# Side-chain swaps in a minibinder against ribosomal protein mS25

How can a small helical protein cover exposed aromatic rings while satisfying the charged groups around them? This site on the small ribosomal subunit protein mS25 posed that problem, with phenylalanine, tryptophan and tyrosine lying among arginines, lysines and an aspartate.

Target sequence: MPFMKGREPIRRTLKYLNAGKLVLKDKVRIFSVNYNTYGAHHAGARDFVFWNIPQIQFKNPEVQVLTLKNMTPSPFVRCYFDDGRDMLIDLDSRNRNDIIDHLVKVVGKTREQLDAEERLKESKDNPANFGYGCGRHCICEIPGQVPCPGTVPLPDHMRGKILFAPK

Starting 89-residue binder: GIAELFAEALEAAKDDEDALMDAFMAAFEILYYEVKEMSESEGLETIYQVFGVLYDLKKNVSPEQAEVVVDMIYDLYFLQEYYKEMKGQ

Nothing was tested at the bench: all structures and effects on binding were computed.

The binder initially met the target through helices 2 and 4. Its F28, Y32, F78, L79 and Y82 gathered around target F50, while its D22, K36, D75 and E85 formed salt bridges with target K15, D47, R12 and K69, respectively. Each mutant was made from the best design so far, called the parent, and compared with it.

## Y33Q and L79I

Binder Y33, on helix 2, hydrogen-bonded to target R96, and L79, on helix 4, lay against target F50. The double mutant was a far poorer predicted binder. It could not be placed reliably on the target. Glutamine may have been too short, or the branched isoleucine awkward in a helix, but their effects could not be separated.

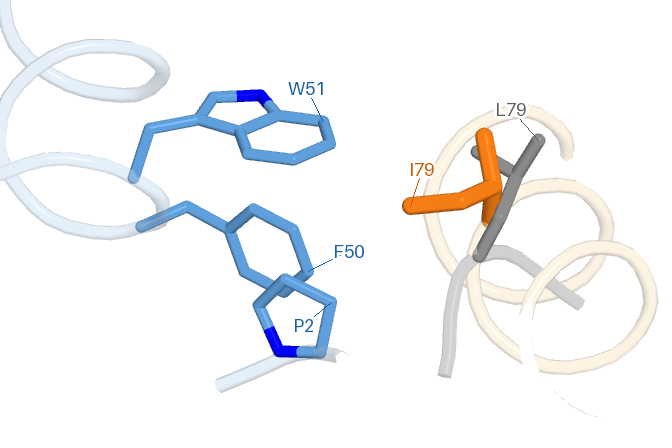
L79I near target P2, F50 and W51, with the old side chain gray, the new one orange and target residues blue. Here and below, any dashes link polar atoms that lie close in one sampled model; the text counts only contacts that most of the models share.

## M21D

On helix 2, binder M21 only grazed target T13. Swapping it for aspartate was predicted to be beneficial, and this mutant became the parent. D21 rested against T13 and hydrogen-bonded to it. A short carboxylate probably suited this polar spot, which was flanked by the target's positive R12 and K15.

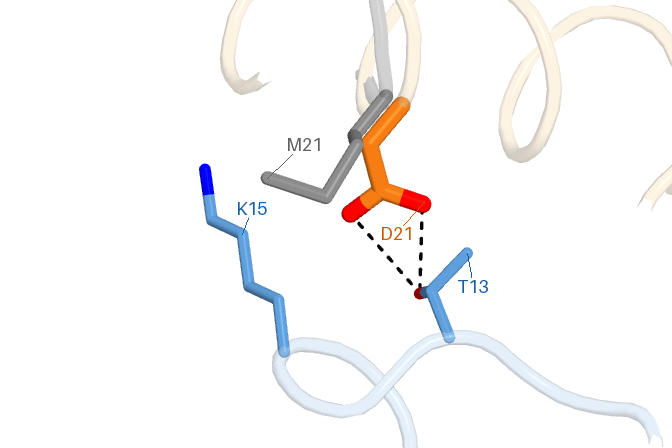
M21D beside target T13 and K15.

## D75Y and L79D

Both swaps fell on helix 4, where D75 touched target R11 and formed a salt bridge with R12, and L79 met target F50. Together they were expected to reduce affinity sharply. No dependable binding geometry emerged. Removing a charge pair and putting a charge beside an aromatic ring were both plausible costs.

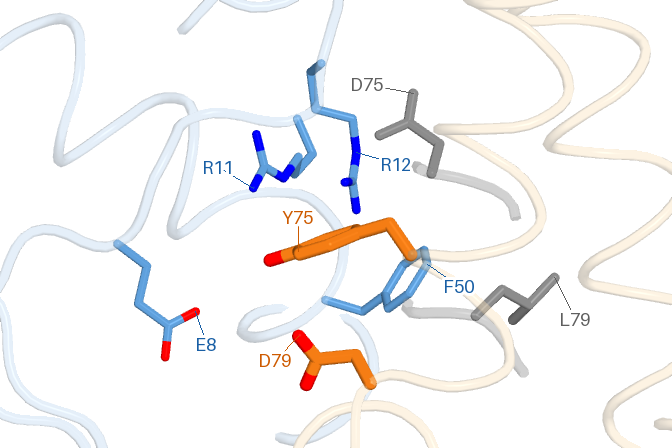
D75Y and L79D overlaid on the parent's pose, with target E8, R11, R12 and F50.

## Y32R

Binder Y32, on helix 2, hydrogen-bonded to target D47 and nestled against D47, F50 and W51. Arginine here was predicted to be strongly deleterious. The mutant's position on the target was uncertain. Although arginine can pair with aspartate, it probably could not replace a ring fitted against two aromatic neighbors.

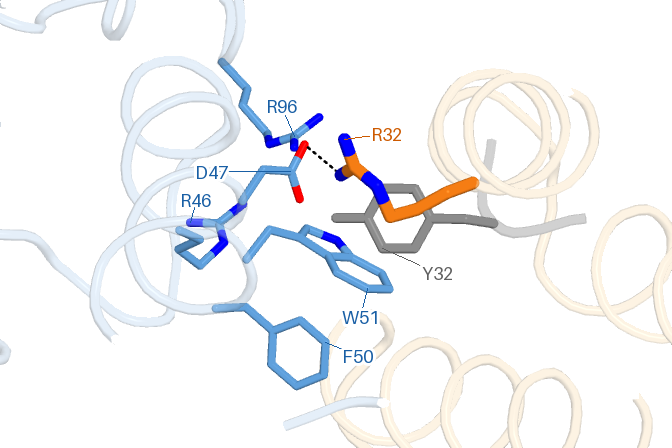
Y32R among target R46, D47, F50, W51 and R96.

## Y33R

This swap replaced the binder tyrosine that hydrogen-bonded to target R96. By the score, the mutant was inferior. R33 found no lasting partner, and binder M86 lost its contacts with target T37 and R46. The missing hydrogen bond, perhaps compounded by repulsion between the arginines, offered a likely explanation.

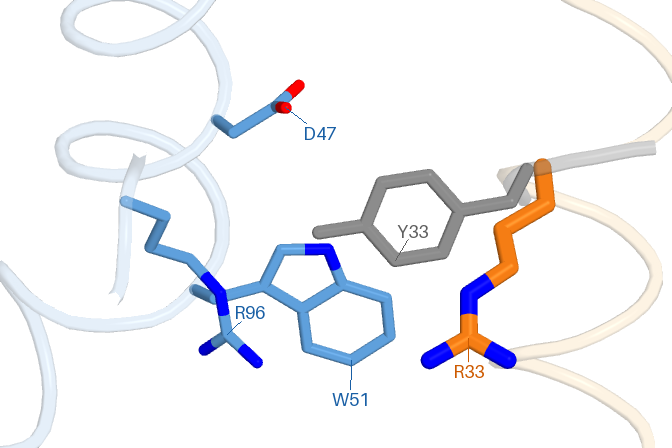
Y33R with target D47, W51 and R96.

## D21E, Y32D and E85D

In the parent, D21 bonded to target T13, Y32 contacted target D47, F50 and W51, and E85 on helix 4 touched target T37 and paired with K69. The triple swap was predicted to be very harmful. It yielded no trustworthy complex. Loss of the Y32 ring was a reasonable suspect, given Y32R, although the altered lengths of the two acids may also have mattered.

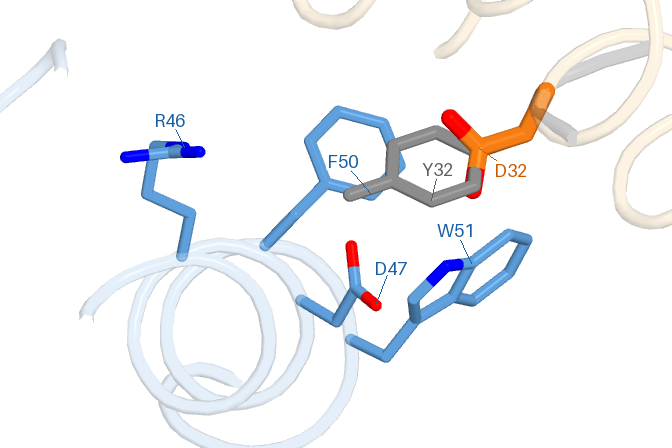
Y32D superimposed on the parent's pose, near target R46, D47, F50 and W51.

## M86N

Near the end of helix 4, binder M86 leaned on target T37 and R46. The asparagine mutant was a poorer predicted binder. N86 kept only the T37 contact, and binder Y82 also stopped packing against R46. Methionine's length may have helped hold that arginine against the helix.

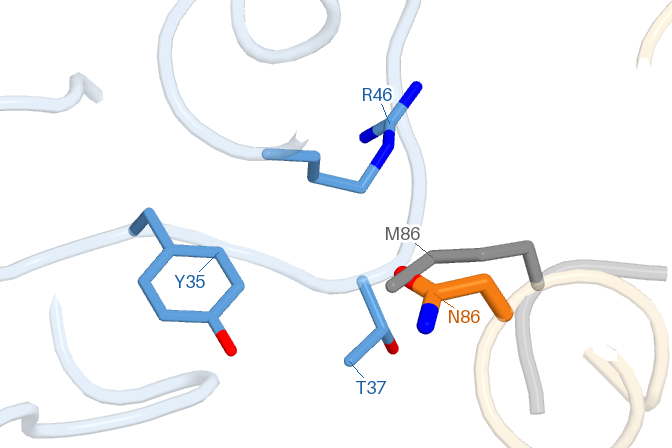
M86N beside target Y35, T37 and R46.

## D21F and E85T

These swaps removed two binder acids: D21, hydrogen-bonded to target T13, and E85, which touched target T37 and paired with K69. The combination was predicted to be roughly neutral, so the parent stayed.

The binder shifted, with F21 against target R12 and T13, and T85 against T37. Its M25 and F28 reached target F3 and its V68 reached R12, while its D75 lost the salt bridge to R12 and its M86 left T37. New packing may have offset the lost polar interactions.

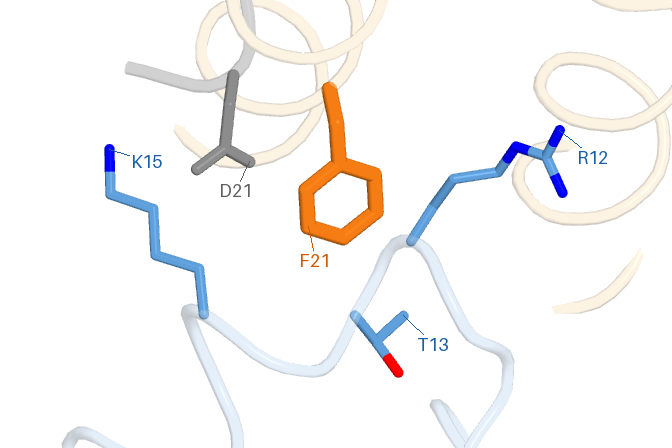
D21F with target R12, T13 and K15.

## D21K and D75A

Binder D21 bonded to target T13, while D75 lay against target R11 and paired with R12. Replacing both was expected to reduce affinity. K21 touched T13 without a hydrogen bond, binder M25 gained contact with T13, and A75 merely brushed R11. Making the binder more positive probably suited this basic stretch poorly, though neither swap was tested alone.

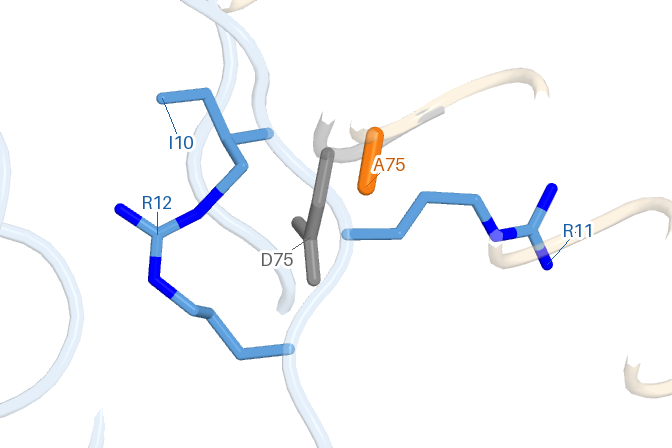
D75A near target I10, R11 and R12.

## E29W

From helix 2, binder E29 contacted target W51 and formed a salt bridge with R96. The tryptophan mutant was far inferior by the score. No reliable bound arrangement was found. The swap removed the charge that complemented R96, and the bulky ring may also have crowded W51.

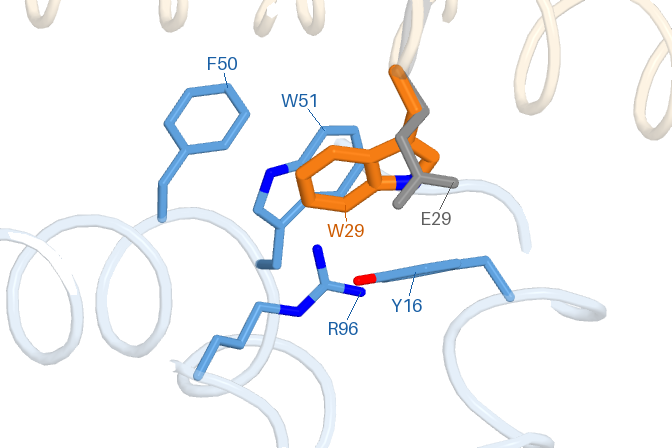
E29W laid onto the parent's pose, with target Y16, F50, W51 and R96.

## E8Q, Q65N and Y82F

Binder E8 on helix 1 and Q65 on helix 4 had no persistent target contacts. Y82, also on helix 4, lay against target R46 and F50 and hydrogen-bonded to the R46 backbone. This mutant was a better predicted binder, and all three swaps joined M21D in the parent.

F82 kept both packing contacts, suggesting that the hydroxyl was dispensable. Binder Y33 gained contact with target D47, while M86 lost target T37. These changes did not clearly explain the gain, and no single swap could take the credit.

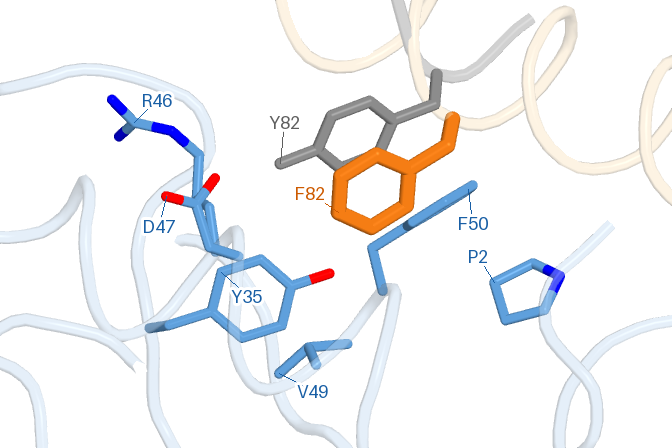
Y82F amid target residues including R46, D47, V49 and F50.

## D21M and F28L

In the new parent, D21 touched target T13, and F28 on helix 2 spanned target F50 and W51. The pair of swaps was predicted to be deleterious. M21 still met T13, but L28 reached only W51. Both the reversal of M21D and the reduced aromatic contact could have contributed.

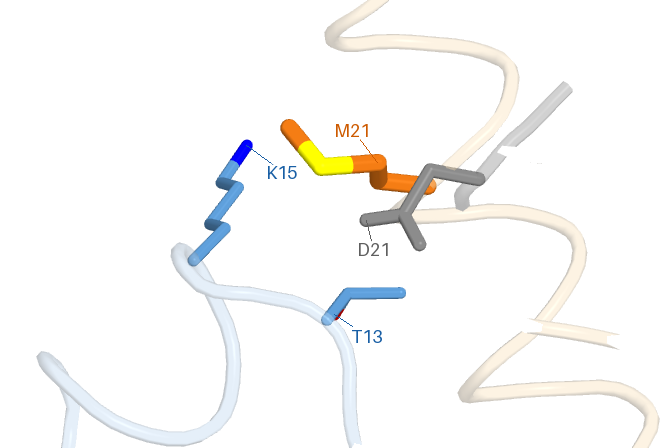
D21M beside target T13 and K15.

## Y83K

Binder Y83, on helix 4, made no sustained contact with the target. Lysine there was expected to reduce affinity greatly. The complex could no longer be modelled with confidence. Interface contacts did not explain this; the tyrosine may have supported the binder's own fold.

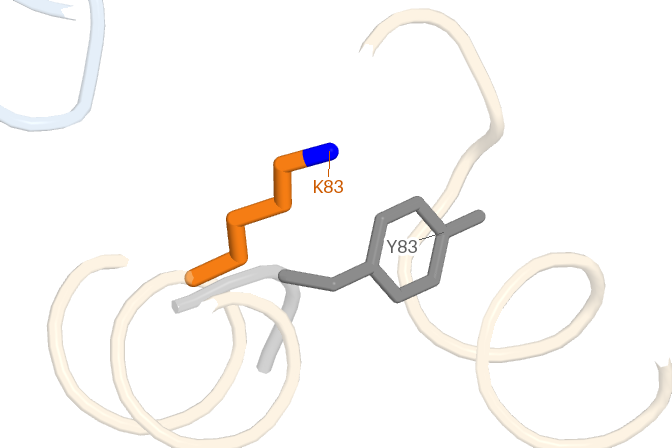
Y83K overlaid on the parent's pose, with no target residue close enough to draw.

## L57I

Binder L57 sat on helix 3 without a regular target partner. Isoleucine was predicted to be harmless but offered no clear gain, and was not kept. I57 likewise stayed out of the interface, where a similar hydrophobic residue presumably changed little.

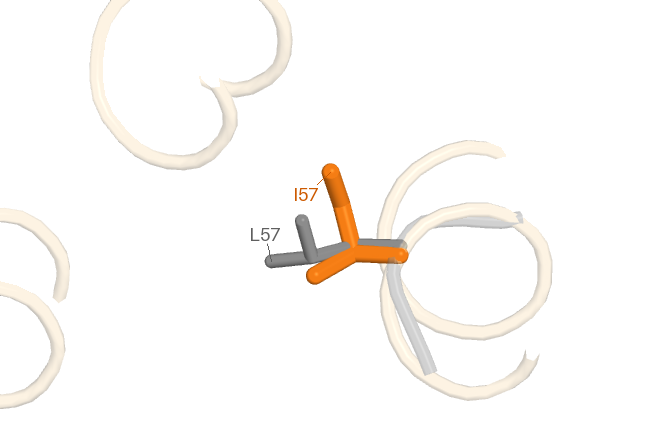
L57I, with no target residue near enough to show.

## D22I and F28L

On helix 2, binder D22 formed a salt bridge with target K15, and F28 contacted target F50 and W51. This mutant was inferior to the parent by the score. I22 scarcely reached K15, and L28 again missed F50. Either loss could have mattered, since F28L was never tried alone.

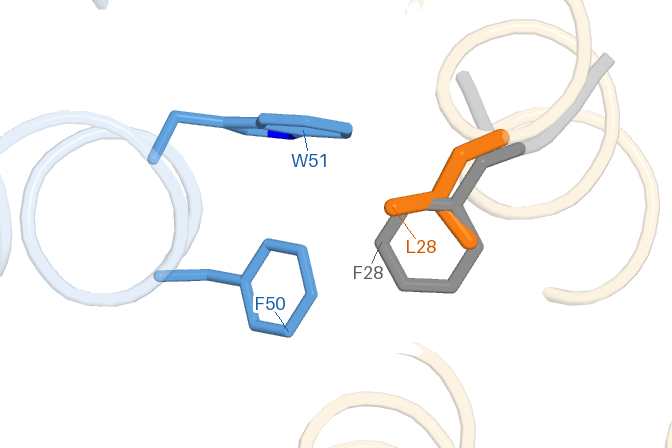
F28L with target F50 and W51.

## S41E and F78E

Binder S41 on helix 3 had no stable target contact, whereas F78 on helix 4 rested against target M1, P2 and F50. These swaps were expected to enhance affinity substantially, and both were kept.

E41 remained outside the interface. E78 gave up F50 but still touched M1 and P2, adding a hydrogen bond to the M1 backbone and a salt bridge with target K5. Binder M25 and F28 gained packing with target F3, and D75 bonded to its backbone. Closer engagement of the target's N-terminal loop probably helped, although a contribution from S41E could not be excluded.

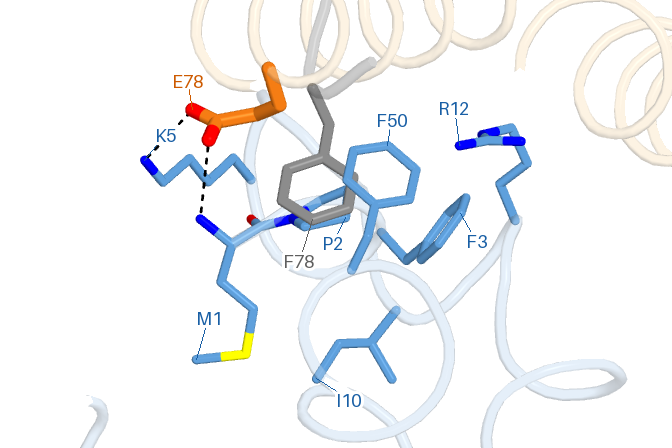
F78E among target residues including M1, P2, F3, K5 and F50.

## The resulting design

The best design carried E8Q, M21D, S41E, Q65N, F78E and Y82F. It was a far better predicted binder than the starting design, with a confidently modelled interface.

Final sequence: GIAELFAQALEAAKDDEDALDDAFMAAFEILYYEVKEMSEEEGLETIYQVFGVLYDLKKNVSPENAEVVVDMIYDLYELQEFYKEMKGQ

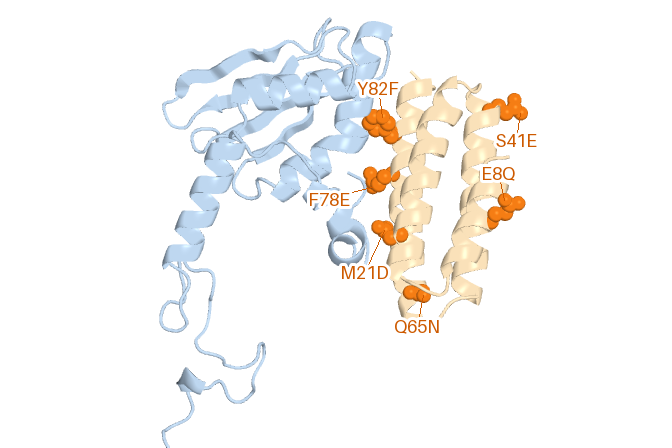
The final complex, with the target pale blue, the binder pale orange and side chains changed from the start as orange spheres.

## What this target wanted from a binder

The predictions favored a hydrophobic center on target F50 and W51, built from aromatic rings at binder positions 28, 32 and 82 and leucine at 79. Nearby, they preferred tyrosine over arginine at 33 and methionine over asparagine at 86.

Around that center, they favored acids facing the target's basic residues. In the final model, binder D21 and D75 paired with target R12, D22 with K15, E29 with R96, E78 with K5 and E85 with K69. Binder E17 and E67 added bridges to target R11 and R7, while binder K36 met target D47.

The predictions argued against charged replacements for binder Y32 or lysine at 83, and against tryptophan at 29. Mutants that changed F28, D75 or L79 also fared worse, though always alongside another swap, so those residues were prudent to keep.